The target is a YqbH/XkdH family protein from Rhodococcus.

Target sequence: MLLRHTCAVKRAVPVGTNGRKEKQQLYASVKSLFIPMPTRAEMENQFSPGTAYDVYFPSTADIKTGDQLVWDGDIFNVRAVRSYKVPRIAHKHVLATREAF

Starting binder sequence: MSEAFHYAANVLYYVSTSDSLSNEEKLEMLEDIVETIDFMSEEEQYEFMKRYGEDMLEKLDKLNSPEAEELKKRVMELIEEVYKRYLERKQ

Predicted starting complex, target first:
């Protein structure tokens, strides 16, 4: 798989001693591929038009639901992560939505 | 359909709709699709070539490079191999 993009990954992590969490950048530059979801697939998955992306990562990438991805000046929220462990094509397939605003 | 099929179809969609890819980048992504076809079942390879094979050939024609012409010949051979296997199974 040819993963020609890079993105930053942010995740809510504990700050201080009171159990509060803040989104912080965990990784600055992760190999990825961002593909806009076709409108028909967007509607079938009940996403807002023009906001959904299929994002592909190496199988070793640390990506979790609830993470934020920063790519091409936009912020994306990770909605689902699937891992595919088939030899030689192992990867993570992420469903992400671009933040409006 | 398998993840390999969906990945290849998504990459082809991206090549078709992106206005930020150079001809070299399009060629690299089309090569990635061809490599991914090996991971599909025979039924999926037939379906993929039926739906997308001609579109892939057309896109390769537009790139106007020796590398694109070589990959086009490979895709034409793959289409023939996939259809031959399908017809043999139906006899």
């Amino acid at each position: 798989m040819l993963l020609r993009h890079t993105c930053a990954v942010k995740r809510a992590v504990p700050v201080g001693t009171n159990g509060r969490k803040e989104k912080q950048q965990l990784y600055a530059s992760v190999k990825s591929l961002f593909i806009p979801m076709p409108t028909r697939a967007e509607m079938e998955n009940q996403f807002s038009p023009g906001t959904a992306y299929d994002v592909y990562f190496p199988s070793t990438a640390d990506i979790k639901t609830g993470d934020q991805l920063v790519w091409d000046g936009d912020i994306f929220n990770v909605r689902a992560v699937r891992s595919y462990k088939v030899p030689r094509i192992a990867h993570k397939h992420v469903l992400a939505t671009r933040e409006a605003f | 359909m398998s993840e390999a099929f969906h990945y290849a179809a998504n990459v082809l969609y991206y090549v078709s709709t992106s206005d930020s890819l150079s001809n070299e980048e399009k060629l690299e992504m089309l090569e990635d699709i061809v490599e991914t076809i090996d991971f599909m079942s025979e039924e999926e390879q037939y379906e993929f070539m039926k739906r997308y094979g001609e579109d892939m050939l057309e896109k390769l024609d537009k790139l106007n490079s020796p590398e694109a012409e070589e990959l086009k010949k490979r895709v034409m051979e793959l289409i023939e191999e996939v259809y031959k296997r399908y017809l043999e199974r139906k006899q």

All structures and binding effects described here are computed predictions rather than experimental measurements.

## Variant 1: E3D+F39N

Binder E3, in helix 1, packs against and hydrogen-bonds to target Y84, H91 and H93, while binder F39, in helix 2, rests on target loop residues R88 and I89. In the presence of E3D+F39N, predicted binding appears diminished, so the starting design remains the running best.

D3 keeps only target Y84, probably being too short to reach the histidines. N39 sets a polar amide against hydrophobic target V86 and I89. Either mutation could be responsible.

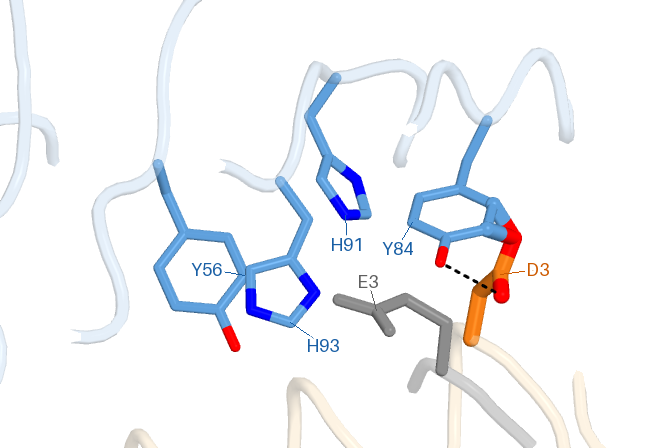
E3D beside target Y56, Y84, H91 and H93, with the old side chain gray, the new one orange and target residues blue. Dashes in these pictures mark polar contacts in a single prediction; some don't hold up in repeat predictions, and the text doesn't count them.

## Variant 2: Y14V

Binder Y14, in helix 1, hydrogen-bonds to target H5 and lies against I35. Once Y14V is introduced, the binder is predicted to bind far more loosely, and the mutation is dropped.

The variant cannot be placed reliably on the target. Valine lacks tyrosine's reach and hydroxyl, and its branched shape suits helices poorly, all of which may contribute.

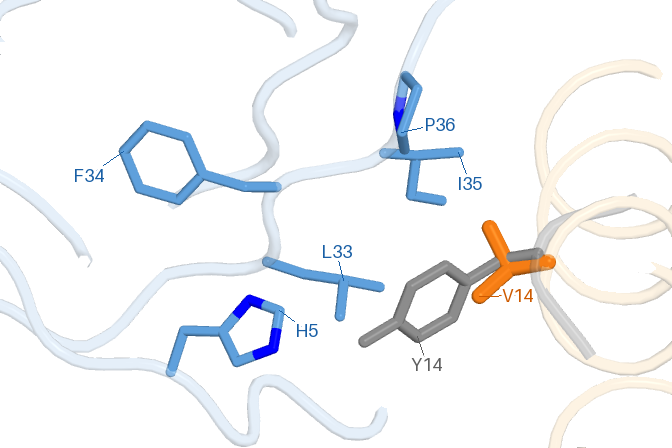
Y14V overlaid on the earlier design's pose, near target H5, L33 and I35.

## Variant 3: Y13K+F39L

Binder Y13, in helix 1, leans on target P38, and binder F39 on target R88 and I89. The Y13K+F39L substitutions reduce predicted affinity and are not kept.

K13 trades the P38 contact for a hydrogen bond to the backbone of target P36. L39 keeps phenylalanine's partners, while binder E3 stops packing against target H93. Losing the ring against proline may be costly, but this pair alone cannot show that.

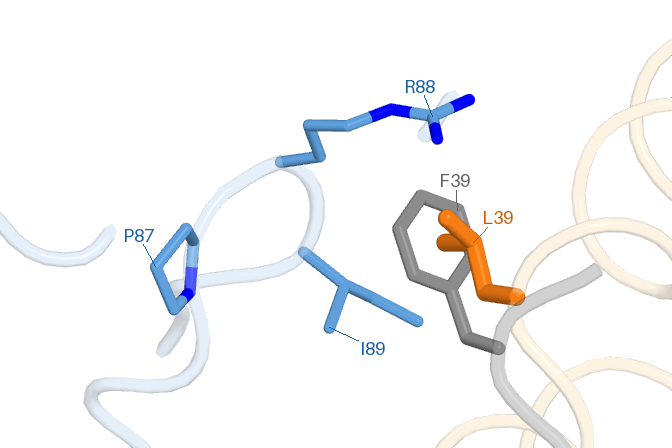
F39L with target P87, R88 and I89.

## Variant 4: F39L

Here leucine alone replaces binder F39, the ring against target R88 and I89. Note on F39L: predicted binding stays about level, and the running best is unchanged.

L39 touches the same residues, suggesting that another hydrophobic side chain can serve here. Binder Y7 gains a hydrogen bond to the backbone of target L2, and binder E3 again loses its packing with target H93. Y13K thus becomes the likelier cause of the previous decline.

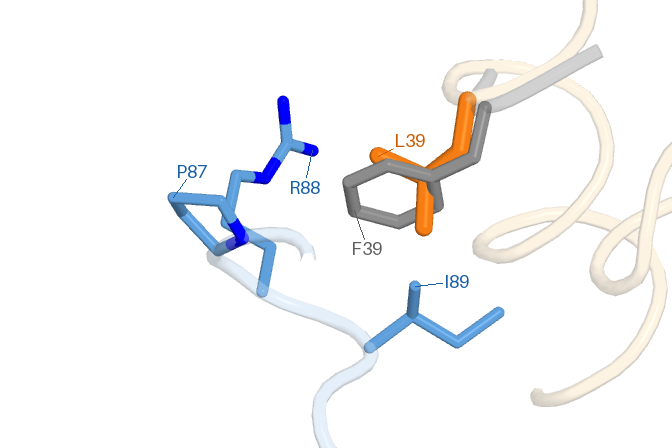
F39L beside target P87, R88 and I89.

## Variant 5: Y14G

Glycine removes the side chain through which binder Y14 meets target H5 and I35. It would seem that Y14G leaves predicted affinity lower, so tyrosine stays.

No dependable bound arrangement emerges. As with valine, losing tyrosine's contacts is a plausible cause, though the contacts do not explain why glycine costs less.

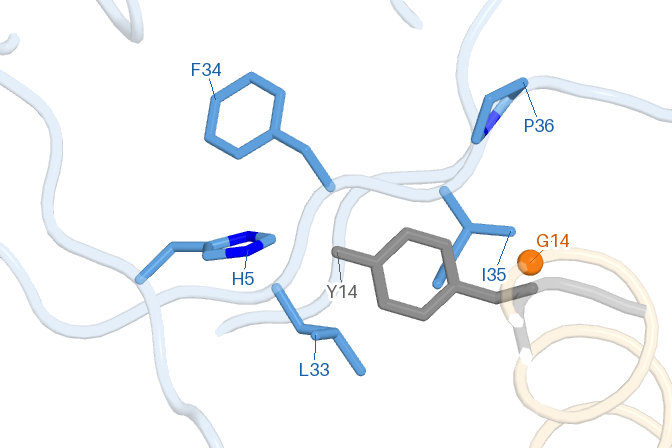
Y14G with target H5, L33 and I35.

## Variant 6: D32E

Binder D32, in helix 2, touches target M1 and L2 and hydrogen-bonds to the L2 backbone. In the presence of D32E, modelled binding appears essentially unaffected, and D32 is retained.

E32 contacts only target M1. The longer side chain keeps the charge but gives up the hydrogen bond, which suggests that this bond is dispensable.

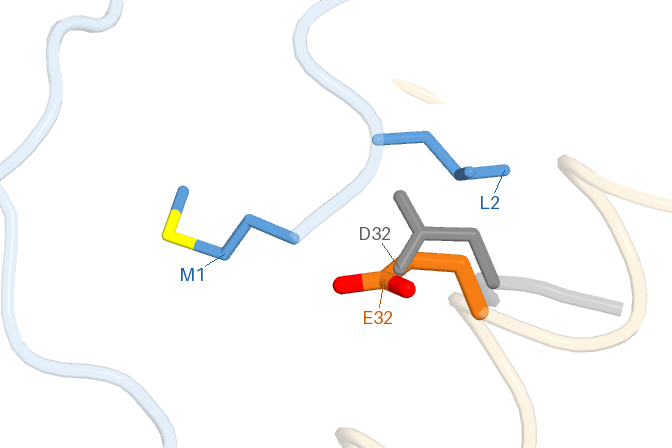
D32E with target M1 and L2.

## Variant 7: F39K

Lysine replaces the ring of binder F39 beside target R88 and I89. With F39K in place, the binder is expected to hold the target more loosely, and the mutation is set aside.

The complex is too uncertain for contacts to be read. A positive charge probably sits badly next to an arginine and a hydrophobic isoleucine, where uncharged leucine is tolerated.

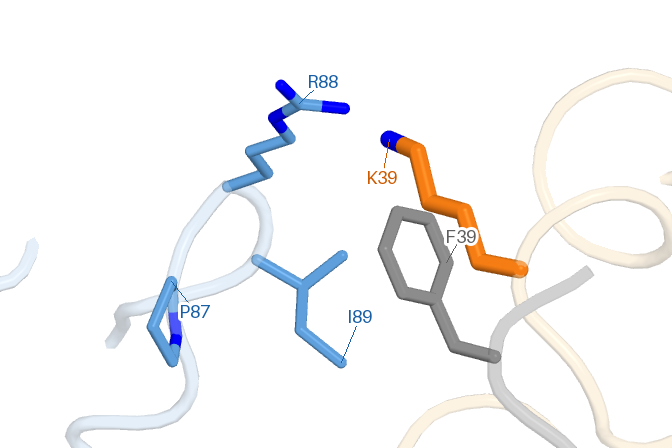
F39K with target P87, R88 and I89.

## Variant 8: Y14H

Histidine puts a smaller, more polar ring where binder Y14 engages target H5 and I35. The Y14H substitution sharply reduces predicted affinity and is discarded.

No trustworthy pose is found. A ring capable of hydrogen bonding is apparently not enough; taken with valine and glycine, this points to a need for tyrosine's particular length and surface.

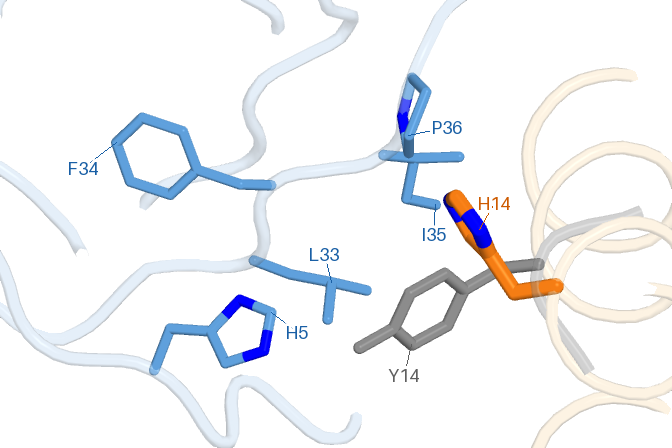
Y14H overlaid on the earlier design's pose, near target H5, L33 and I35.

## Variant 9: E25R

Binder E25, in helix 2, lies against target R4 and forms a salt bridge with it. Note on E25R: computed binding goes down, so E25 stays.

The binder's placement becomes uncertain. Reversing the charge likely turns an attraction to target R4 into a repulsion.

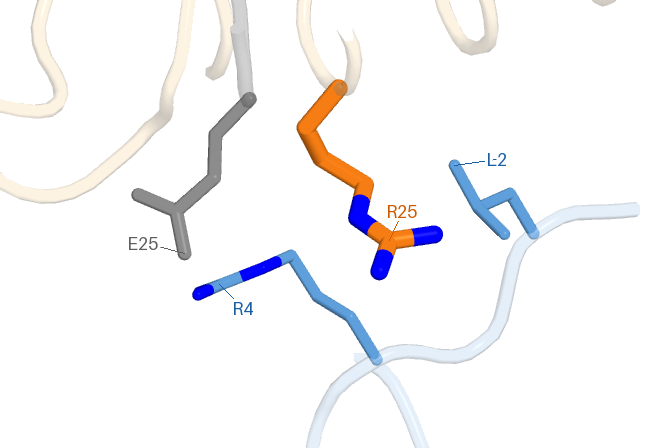
E25R with target L2 and R4.

## Variant 10: E3Q+Y7V

Binder E3 hydrogen-bonds to target Y84, H91 and H93, and binder Y7, a helical turn away, covers target M1 and Y56. It would seem that E3Q+Y7V leaves modelled affinity lower, and the starting design is still the running best.

There is no reliable pose to inspect. Glutamine keeps glutamate's length without its charge, and valine gives up a broad aromatic surface; either loss could matter.

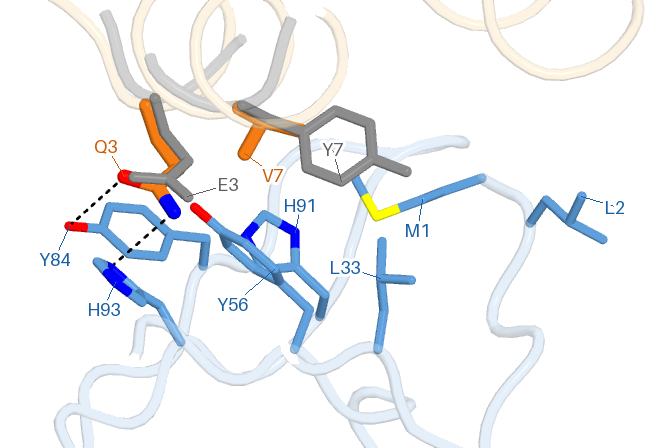
E3Q+Y7V with target M1, Y56, Y84, H91 and H93.

## Variant 11: Y13R+E35D

Binder Y13 rests on target P38, whereas binder E35, in helix 2, has no persistent partner on the target. In the presence of Y13R+E35D, predicted binding appears enhanced, and this variant becomes the running best.

R13 hydrogen-bonds to the backbone of target P36 and, unlike lysine earlier, also keeps the P38 contact. D35 makes no lasting contact, and binder E3 loses its hydrogen bond to target Y84. Arginine's flat guanidinium group can both pack and donate hydrogen bonds, a plausible source of the gain, although the mutations are not separated here.

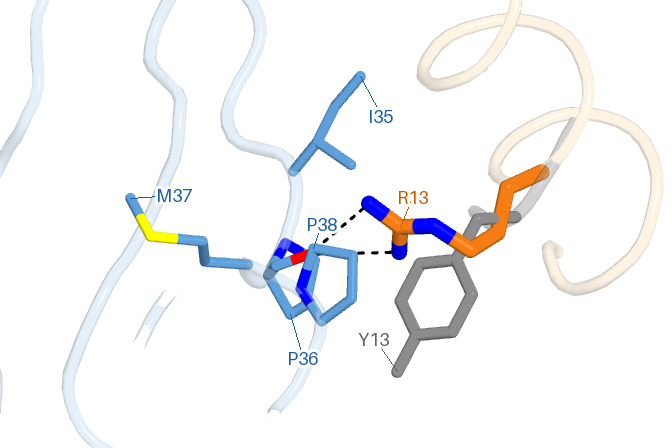
Y13R with target I35, P36, M37 and P38.

## Variant 12: E3H+S20M

In the running best, E3 touches target Y84, H91 and H93 and hydrogen-bonds to the histidines, while binder loop residue S20 grazes target R4. Once E3H+S20M is introduced, the binder is predicted to bind much more loosely, and neither mutation is kept.

H3 retains only packing with target Y84, and M20 still just brushes target R4. As in the variant containing E3D, the lost histidine contacts are a likely cause, though S20M may contribute.

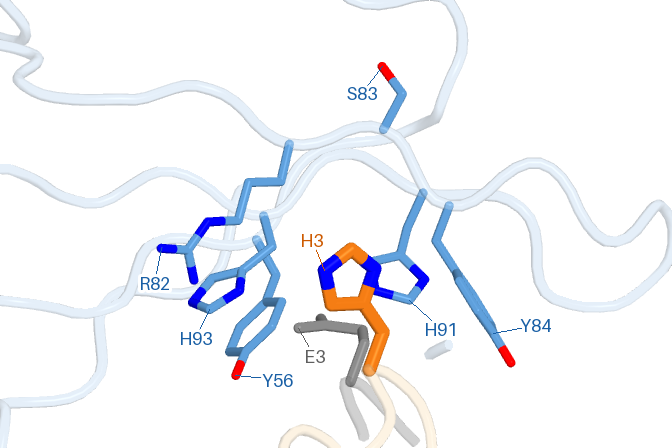
E3H with target Y56, Y84, H91 and H93.

## Variant 13: R13L

Binder R13 hydrogen-bonds to the backbone of target P36 and lies against P38. The R13L substitution reduces computed affinity, so arginine stays.

L13 still touches target P38, but its side chain cannot donate a hydrogen bond. This single mutation suggests that packing alone is worth less here than packing combined with the backbone bond.

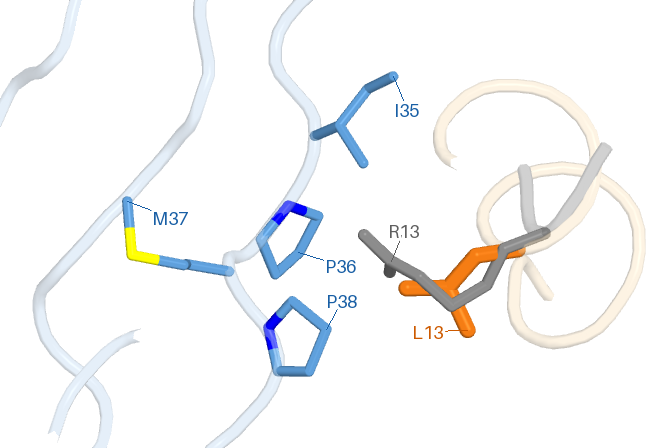
R13L with target I35, P36, M37 and P38.

## Variant 14: A4H

Binder A4, in helix 1, only skims target Y84. Note on A4H: predicted binding goes down, and alanine is retained.

H4 reaches target I89, so the added contact does not explain the decline. A bulky, polar ring may be awkward to accommodate beside this hydrophobic residue.

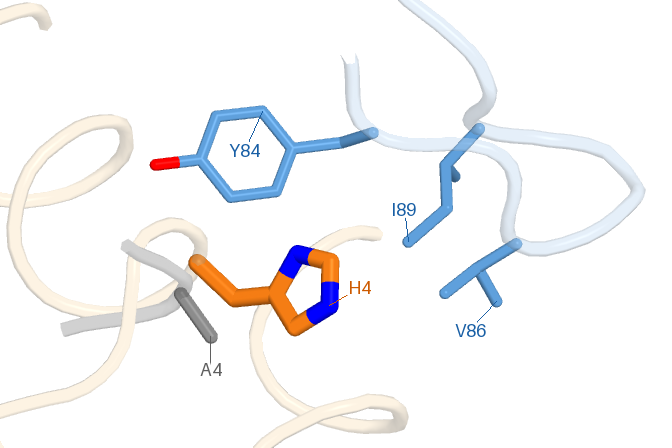
A4H with target Y84, V86 and I89.

## Variant 15: F39Y

In the running best, F39 nestles against target V86, R88 and I89, and tyrosine adds a hydroxyl to its ring. It would seem that F39Y leaves predicted affinity higher, and it joins Y13R+E35D in the running best.

Y39 has the same partners, so the contacts give no clear reason. Perhaps the ring preserves hydrophobic packing while the hydroxyl suits the polar backbone of the target loop.

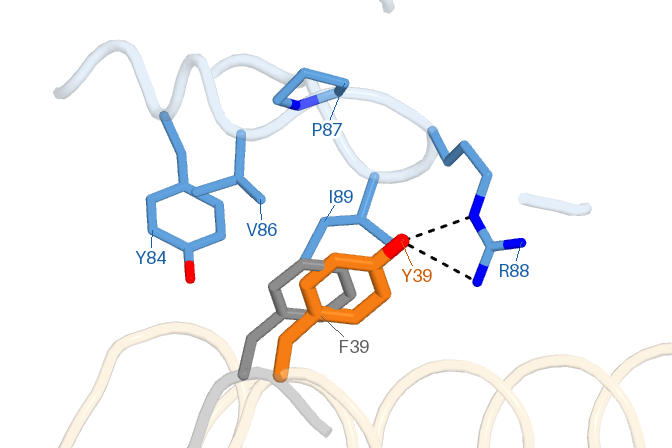
F39Y with target V86, P87, R88 and I89.

## Variant 16: Y7F

Binder Y7 lies against target M1 and Y56, and phenylalanine removes its hydroxyl. In the presence of Y7F, modelled binding appears enhanced, and the mutation is carried into the running best.

F7 keeps those partners and adds target H91. Along helix 2, binder D32 gains a hydrogen bond to the target L2 backbone, binder D35 a salt bridge with target R88, and binder T36 a contact with target I89. The less polar ring may let both helices settle more snugly.

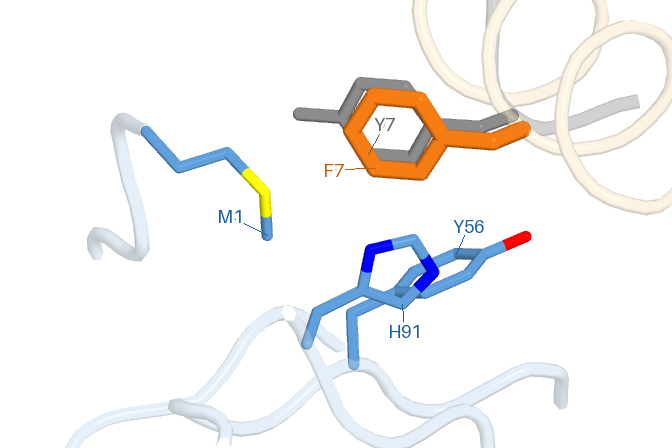
Y7F with target M1, Y56 and H91.

## Variant 17: E28Q+M29F

In helix 2 of the running best, E28 touches target L2, and M29 sits among target L2, R4 and L33. With E28Q+M29F in place, the binder is predicted to bind about as before, and the pair is not carried forward.

Both new residues keep these partners. However, binder Y14 loses its packing with target H5, binder S20 its hydrogen bond to target R4, and binder D35 its salt bridge with target R88. The larger ring might offset those losses, or they may matter little.

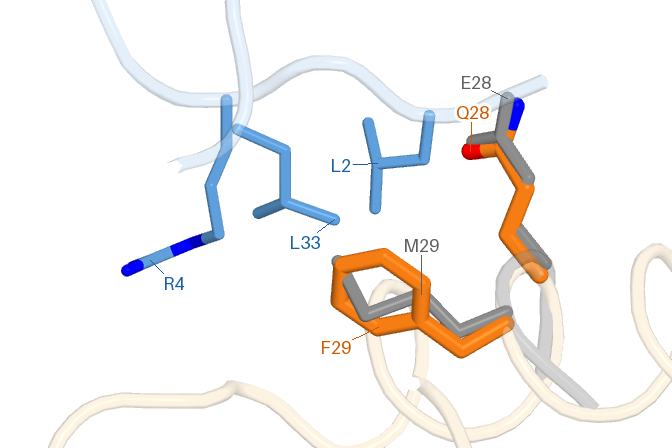
E28Q+M29F with target L2, R4 and L33.

## Variant 18: R13L

Leucine again replaces binder R13, which still engages the target P36 backbone and P38, now in a binder carrying F7 and Y39. The R13L substitution reduces predicted affinity and is dropped.

L13 scarcely reaches target P38, and the salt bridge between binder D35 and target R88 disappears. A decline in both backgrounds strengthens the inference that arginine's reach and hydrogen bonding matter.

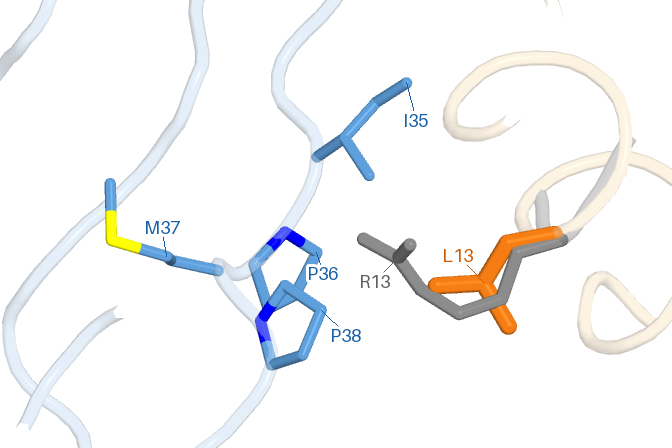
R13L beside target I35, P36, M37 and P38.

## The resulting design

The best design overall is variant 16, which carries Y7F+Y13R+E35D+F39Y. It is predicted to bind far better than the starting design, and its interface is modelled with confidence.

Final binder sequence: MSEAFHFAANVLRYVSTSDSLSNEEKLEMLEDIVDTIDYMSEEEQYEFMKRYGEDMLEKLDKLNSPEAEELKKRVMELIEEVYKRYLERKQ

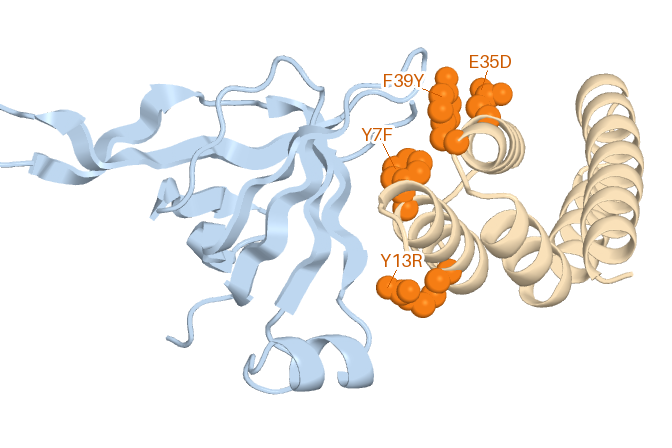
The whole final complex, with the target pale blue, the binder pale orange and side chains that differ from the start as orange spheres.

## What this target wants from a binder

On helix 1, the predictions favor glutamate at position 3, reaching target H91 and H93, and phenylalanine at 7, against target M1, Y56 and H91. They favor arginine at 13, which combines a bond to the target P36 backbone with packing against P38, and tyrosine at 14, beside target H5 and I35. Binder N10 hydrogen-bonds to target D54 and Y56 in both the starting and final designs, but its importance is untested.

On helix 2, they favor an acidic residue at 25, facing target R4, and an uncharged, largely hydrophobic residue at 39. Tyrosine does best there, and in the final complex it also hydrogen-bonds to the backbone of target P87. Binder D35 and D38 form salt bridges with target R88, though neither is tested alone. Positions 28, 29 and 32 tolerate the mutations tried without a predicted gain.

The predictions argue against replacing binder Y14 with smaller residues, placing a positive charge at 25 or 39 opposite the target's arginines, and using histidine at 4 or leucine at 13. Replacing binder E3, or using lysine at 13 or asparagine at 39, also looks unfavorable, although that evidence comes only from paired mutations.